Antibody variants against a lactose-specific PTS IIa component

A phenylalanine on a helix sits at the heart of this site, with leucine, methionine and tyrosine from the starting antibody gathered around it. The target is the lactose-specific IIa component of a PTS system from Erysipelotrichaceae, and the binder is an antibody Fv. All structures and effects here come from computational prediction, not measurement.

Target sequence: MKKEDLQIVAFQMISYAGEAVAAYVEALKLFRAGQIEESRKKYELGNENLNLCHTKQMEVIVKESNGENVPYSLVMTHAQDHYSTAYNLQLLCKIFMDKED

Starting design: VH: QVQLQQSGSELVRPGASVKLSCKASGYAFAYHLMHWVKQRPGQGLEWIGTIMPVIEEIYYDEKFKNKATLTVDTSSSTAFMQLSSLTSEDSAVYFCTRVTPGSKSVYNLDYWGQGTLVTVSA VL: QAVVTQESALTTSPGETVTLTCRSSTGAVTTDNDPNWVQEKPDHFFTGLIGDEGSRVPGVPARFSGSLIGHKAALTITGAQTEDESVYFCALRYKTRWVFGGGTKLTVL

A model of the two together, with the target as the first chain:
């Protein structure tokens, strides 16, 4: 796998994770304002983007697991940090928006 | 609603510099690639370069490496392009365009700014 | 340096199907080139139409479709309408760089 191809995947992940983060933050704001249905729609938008980000991350992980050389990339490390940020915001949404789960 | 609002037209002298702006709204500005594109009168489009704002990773076309400088201010959701050492060949309309990953694509050029006319005249 | 070539002009009629093509000087156009299609309406009004793998930008009418045909990227308008009269650009990616075609002027009469 060439470094340039890996960086393209990293940009995809950053964009998906960024949209997920924005959606989850808006979901929490809407929930606090009592707009529950709009909050759930934003939460689901966050989930869609988080899943797309995870799919891109798995493309690289599968290649490495199959023995393909995956070069080091600081951009990819940064992208994985954004995935983790979005994942943690999903967890916070579940905690704050779901009073019995 | 996604909007890219570009700065007003510029009339400048040869040898000067100009800094164009592109203010984004309606999406997560810092996390989307942004292209800058040049269109000369009666000619097609030329890709100038791309920036990923959150990490400030920048790619330039070889023709523009020493002409254009891309920067961002994420606090104001604004992208900038500075053009240096202006000549008549730099007279053009300049566009910013958002790159977003669709369900299957990374490089959808879905929303464009209205363009900024730069006229280089003695 | 890659050159991306499009028909300079095409004419069609309302209700007809028209196909615009986009060729690379470096060889066959593949999904690695992420073919993108953009529409220019009068007064420099640009909108995205088609992303890579033929994906339609949200809000773009279903009559627009993207594909790979005969080593080229293709934009097909099925049932052209008078409002489709525009200039259409393709863009191809080569690693981290992009090259636009010269644009196709579509006339709908």

Numbering is sequential along each chain, which makes that phenylalanine target F11. Binder residues are labelled heavy or light.

The first round replaces I with V at heavy position 55 and V with L at heavy 106. The old residues touch target V75 and H78, and target Q12, respectively. The result is likely a better binder than the start, and both replacements stay. Heavy V55 keeps only H78, heavy L106 reaches target I8, and light T96 meets target E4. The fit near I8 may improve, though neither replacement is tested alone.

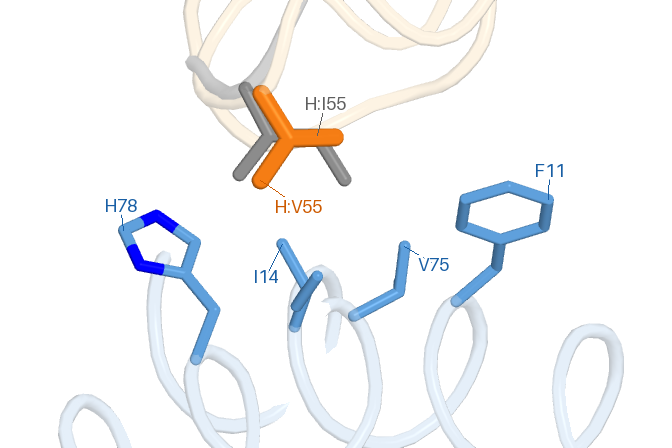
Heavy I55V beside target V75 and H78, with the old side chain gray, the new one orange and target residues blue. Here and below, any dashes link polar atoms that lie close in one sampled model; the text counts only contacts that most of the models share.

Next come A to L at heavy 28, whose backbone hydrogen-bonds to target E19, and V to D at heavy 54, which grazes target I14 and H82. Predicted binding is enhanced, and both are carried forward. Heavy L28 rests on target E19 and A22, while heavy D54 packs against target I14 and H78 and hydrogen-bonds to H78 and H82. A short carboxylate plausibly suits these histidines, which can donate hydrogen bonds.

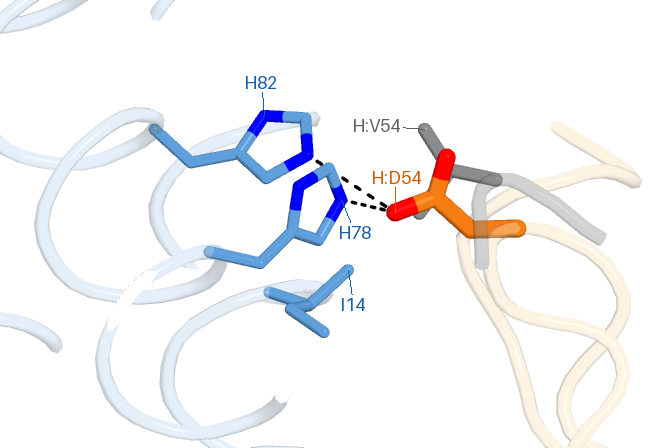
Heavy V54D with target I14, H78 and H82.

Round three takes M to K at heavy 52, which lies against target F11 and I14, and P to R at heavy 101, against target S15 and Y16. Following these replacements, the antibody is expected to bind far more weakly, so both are dropped. No reliable pose emerges. Pressing a charged lysine onto hydrophobic side chains may be costly, but the arginine could also be responsible.

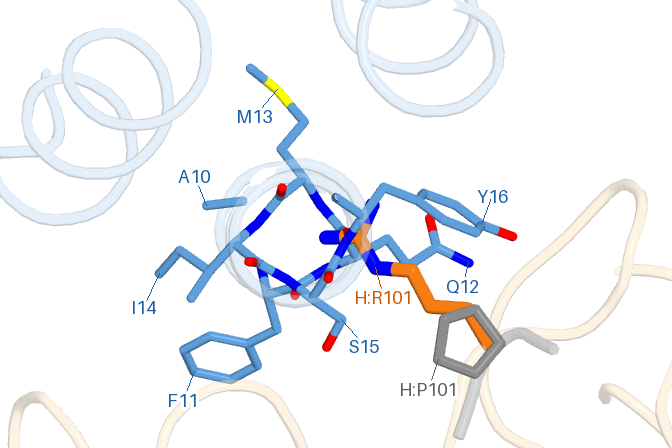
Heavy P101R laid onto the earlier design's pose, near target S15 and Y16.

Round four tries D to I at heavy 54, the histidines' partner, and E to V at heavy 57, which hydrogen-bonds to target Q7 and touches F11. The prediction reads as a probable loss in affinity, and neither stays. Heavy I54 only brushes target I14 and H82, and heavy V57 keeps F11 alone. Neither side chain can hydrogen-bond, and a new bond from heavy Y59 to Q7 apparently does not compensate.

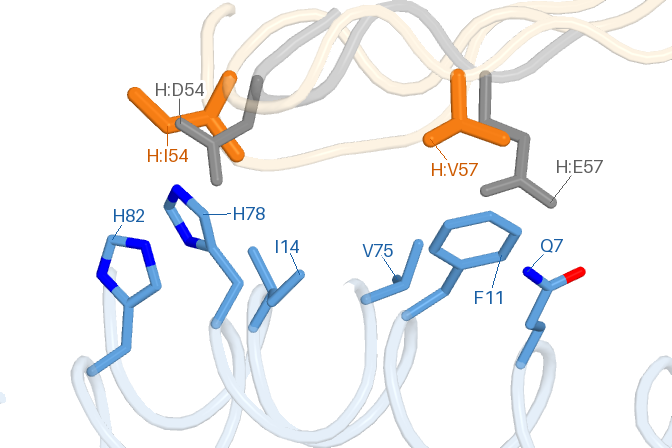
Heavy D54I and E57V with target Q7, F11, H78 and H82.

Y to R at heavy 31 is paired with K to Y at light 95. The original tyrosine covers target I14, G18 and H82 and bonds to S15 through its backbone; the lysine touches target E4 and forms a salt bridge with D5. Computed binding is much weaker, and the pair is discarded. Heavy R31 loses H82, and light Y95 touches only target K2. Losing the aromatic ring, the charge pair or both could explain this.

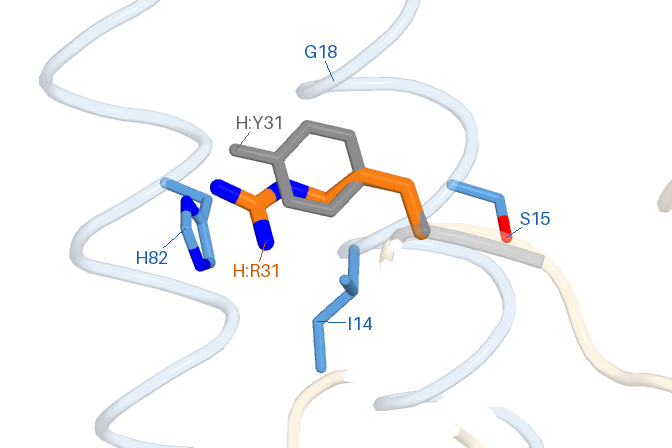
Heavy Y31R with target I14, S15, G18 and H82.

Round six makes H to S at heavy 32, a hydrogen-bond partner of target E19, and L to V at heavy 106, by now without a steady contact. This is likely a far poorer binder than the best design so far, which stands. Heavy V106 picks up target Q12 and Y16, but heavy S32 holds nothing consistently. Serine is probably too short to reach E19.

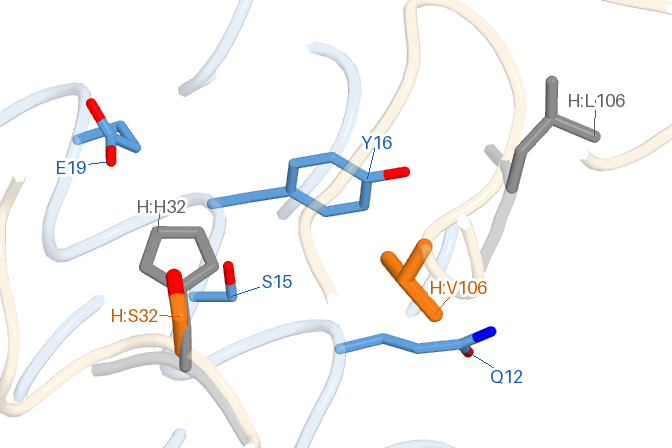
Heavy L106V and H32S with target Q12, Y16 and E19.

Then come V to Y at heavy 55, against target H78, and P to I at heavy 101, against target S15 and Y16. Modelled binding is greatly diminished, and neither is kept. Heavy Y55 adds target L74 and V75 and heavy I101 retains proline's partners, but heavy Y31 loses target I14 and light T96 loses target I8. The extra bulk may shift the antibody off its other contacts.

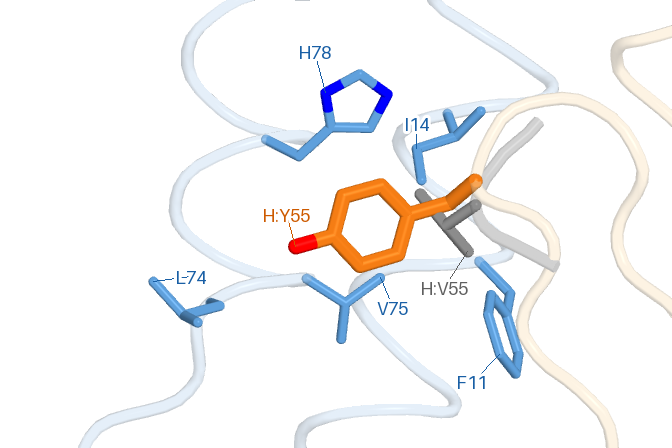
Heavy V55Y with target L74, V75 and H78.

Round eight replaces E with Q at heavy 57, the partner of target Q7 and F11, and R with F at light 93, which skims target I8. The antibody is then predicted to bind much more weakly, and both are set aside. Heavy Q57 loses the Q7 bond, light F93 finds no steady partner, and light K95 loses its salt bridge to target D5. Both replacements remove a charge, which may unsettle this end of the interface.

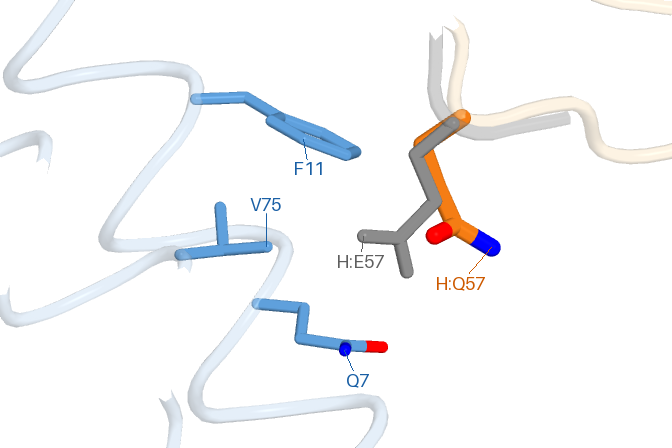
Heavy E57Q with target Q7, F11 and V75.

Y to K at heavy 59, which rests on target F11, comes with P to R at heavy 101, beside target S15 and Y16. The prediction points to a large loss in affinity, so neither is retained. Heavy K59 leaves F11 and just grazes target Q7, while heavy R101 keeps Y16 and hydrogen-bonds to target N49. That bond may be poor payment for the lost aromatic packing.

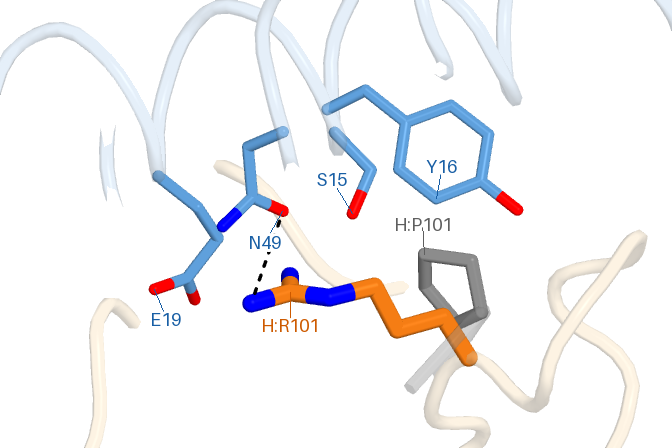
Heavy P101R with target S15, Y16 and N49.

Round ten brings E to L at heavy 57, again the partner of target Q7 and F11, and S to E at heavy 103, barely against target L52. Binding is computed to be far weaker, and both are dropped. Heavy L57 touches F11 only, and heavy E103 stays peripheral, near target Y16 and L52. Every substitute at heavy 57 loses its Q7 bond, suggesting that F11 packing alone is insufficient there.

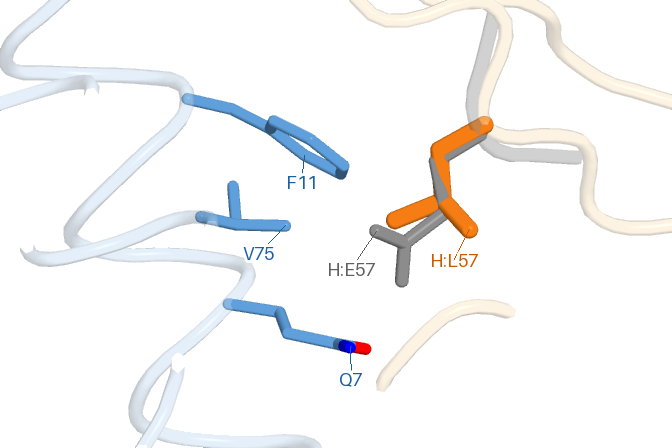
Heavy E57L with target Q7, F11 and V75.

Next are D to W at heavy 54, bonded to target H78 and H82, and R to Y at light 93, at the edge of target I8. The variant is likely a much poorer binder than the best design so far and is discarded. Its pose is too uncertain to read, though tryptophan may be too large for the space by the histidines.

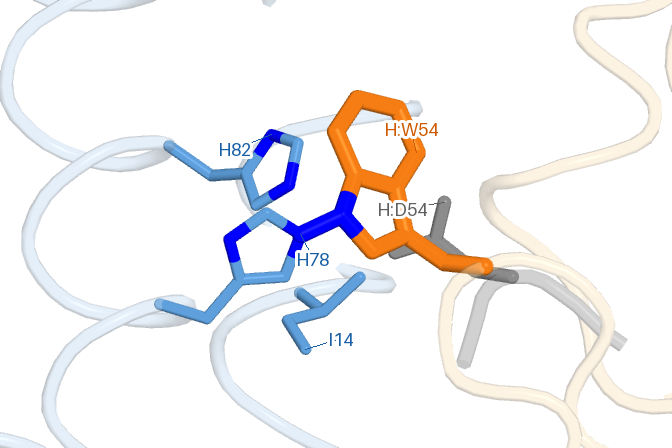
Heavy D54W with target I14, H78 and H82.

Round twelve combines Y to R at heavy 31 and D to Y at heavy 54, whose original residues both touch target I14 and H82. Predicted binding is sharply diminished, and neither stays. Again no dependable pose appears, perhaps because two neighbours of H82 change at once.

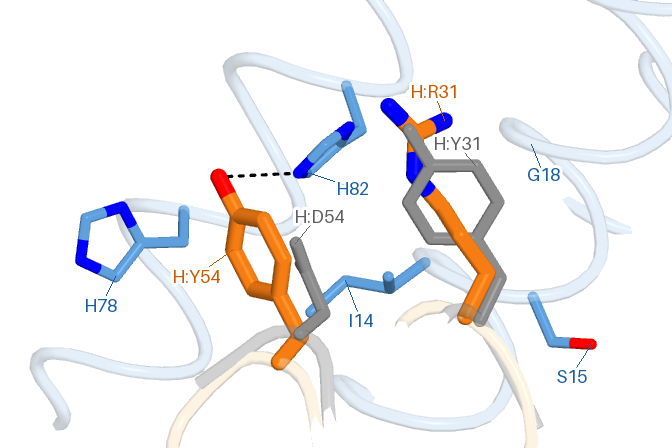
Heavy Y31R and D54Y with target I14, H78 and H82.

V to D at heavy 99, which has no steady contact, accompanies P to S at heavy 101, against target S15 and Y16. With these, the antibody is expected to bind more strongly, and this becomes the best design so far. Heavy D99 also lacks a steady partner, heavy S101 merely brushes target Q12, and light T96 gains a backbone hydrogen bond to target E4. The contacts explain little; the heavy CDR3 loop may settle differently.

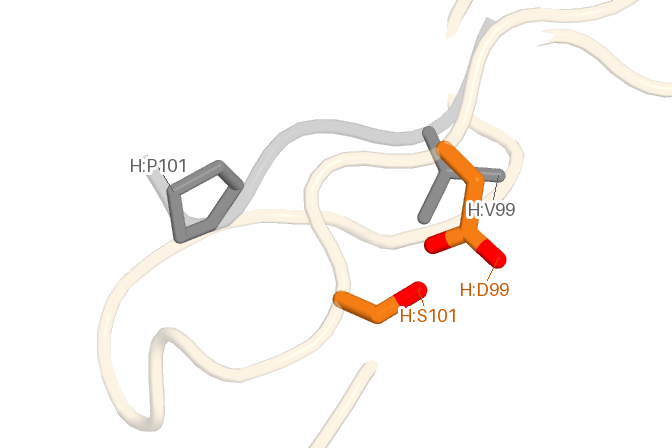
Heavy P101S and V99D, with the old binder laid onto the new pose and no target residue close enough to draw.

Round fourteen tries L to V at heavy 106, without a steady contact, and K to G at light 95, which touches target E4 and pairs with D5. The modelled result is probably a loss in affinity, and both are dropped. Heavy V106 grazes target Y16, and light G95 grazes target E4 and I8. The missing salt bridge is a plausible cause.

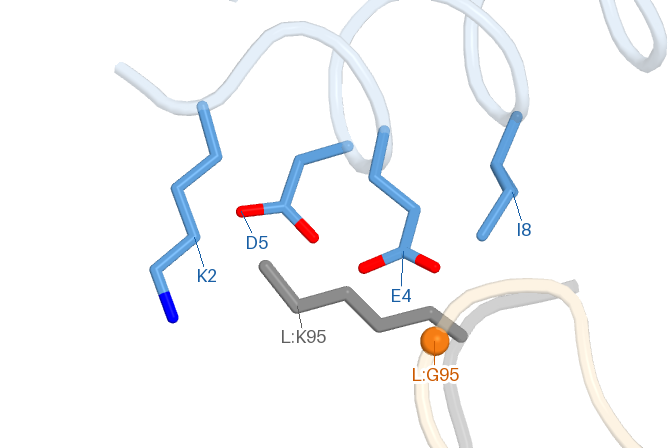
Light K95G with target K2, E4, D5 and I8.

K to R at light 95, the partner of target E4 and D5, is then joined by T to H at light 96, which hydrogen-bonds to E4 and packs on it and target I8. Computed binding is about unaltered, so the best design so far stands. Light R95 keeps the salt bridge but nears the positive target K2, and light H96 retains only E4 packing. The preserved charge pair may matter more than the threonine's bonds.

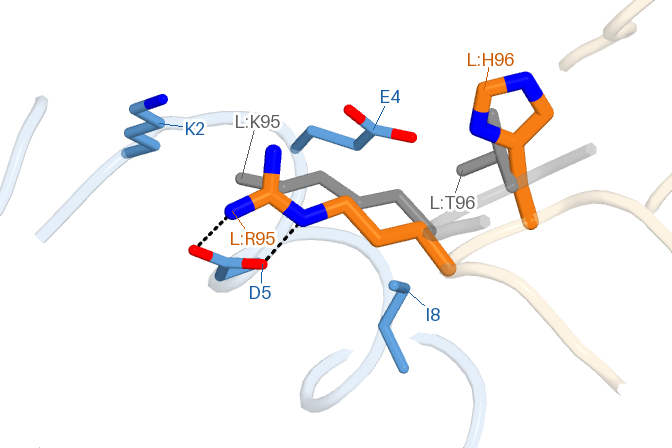
Light K95R and T96H with target K2, E4, D5 and I8.

Round sixteen makes D to T at heavy 54, bonded to target H78 and H82, and G to P at heavy 102, lightly touching target Q12 and Y16. This is likely a far poorer binder, and neither is kept. Heavy P102 packs more closely on those two, but heavy T54 loses both histidine bonds and heavy E57 its bond to target Q7. A hydroxyl seems no substitute for the carboxylate, though proline may also strain the loop.

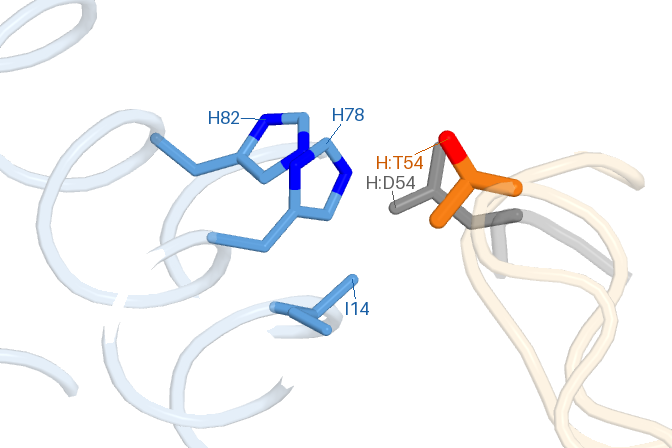
Heavy D54T with target I14, H78 and H82.

D to I at heavy 54, by the same histidines, returns with S to Q at heavy 103, which skims target Y16. Predicted binding is much diminished, and both are discarded. Heavy I54 makes only glancing contacts, as does heavy Q103 with target Y16 and E19. A new bond from heavy H32 to target S15 evidently does not offset the lost histidine bonds.

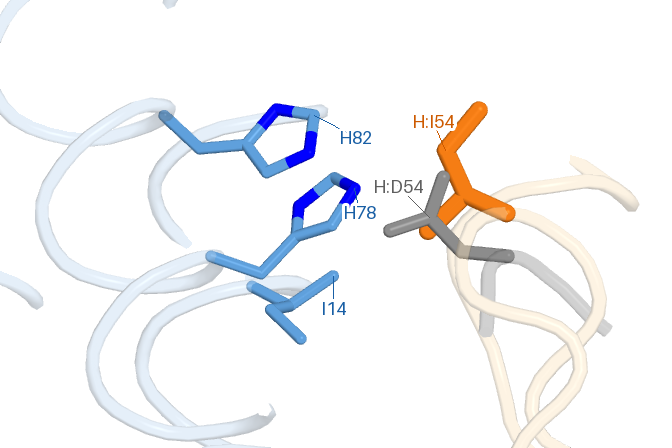
Heavy D54I with target I14, H78 and H82.

Round eighteen restores starting residues: L to A at heavy 28, on target E19 and A22, and D to V at heavy 54, on target I14, H78 and H82. The antibody is predicted to bind far more weakly, so neither is kept. Heavy A28 has no steady contact, and heavy V54 just brushes I14 and H82. This supports the round-two pair without separating its members.

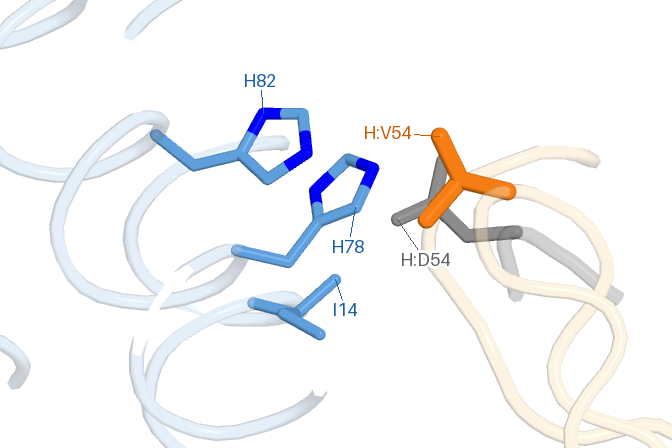
Heavy D54V with target I14, H78 and H82.

The best design overall comes from round thirteen and carries heavy A28L, V54D, I55V, V99D, P101S and V106L. It is predicted to bind far better than the start, with a confidently modelled interface.

Final design: VH: QVQLQQSGSELVRPGASVKLSCKASGYLFAYHLMHWVKQRPGQGLEWIGTIMPDVEEIYYDEKFKNKATLTVDTSSSTAFMQLSSLTSEDSAVYFCTRDTSGSKSLYNLDYWGQGTLVTVSA VL: QAVVTQESALTTSPGETVTLTCRSSTGAVTTDNDPNWVQEKPDHFFTGLIGDEGSRVPGVPARFSGSLIGHKAALTITGAQTEDESVYFCALRYKTRWVFGGGTKLTVL

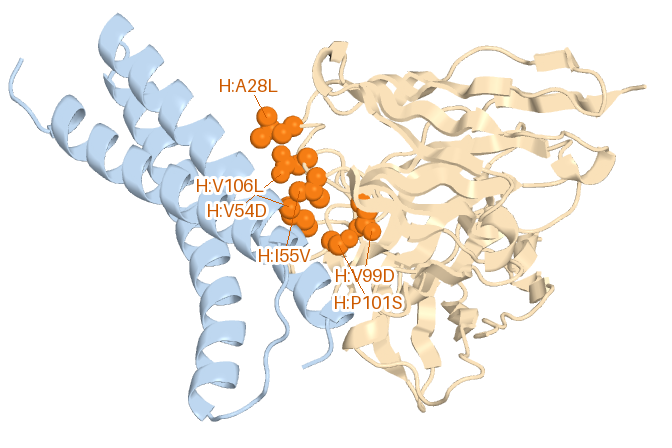
The final complex, with the target pale blue, the binder pale orange and side chains that differ from the start as orange spheres.

The predictions favor a hydrophobic core with well-placed polar partners around it, although paired replacements leave individual contributions uncertain. Heavy L33, M52 and Y59 surround target F11, and aromatic heavy Y31 covers target I14, G18 and H82. The clearest preference is for aspartate at heavy 54, bonding to target H78 and H82, since every variant replacing it fares worse. Heavy 57 favors glutamate for target Q7, heavy 32 histidine for target E19, and light 95 a positive side chain for target D5. Leucine at heavy 28 covers target E19 and A22, and light T96 bonds to target E4 but appears replaceable. The predictions argue against lysine beside F11, arginine at heavy 31, bulky residues at heavy 54, 55 or 101, and trading the bonds to the target histidines for hydrophobic contact.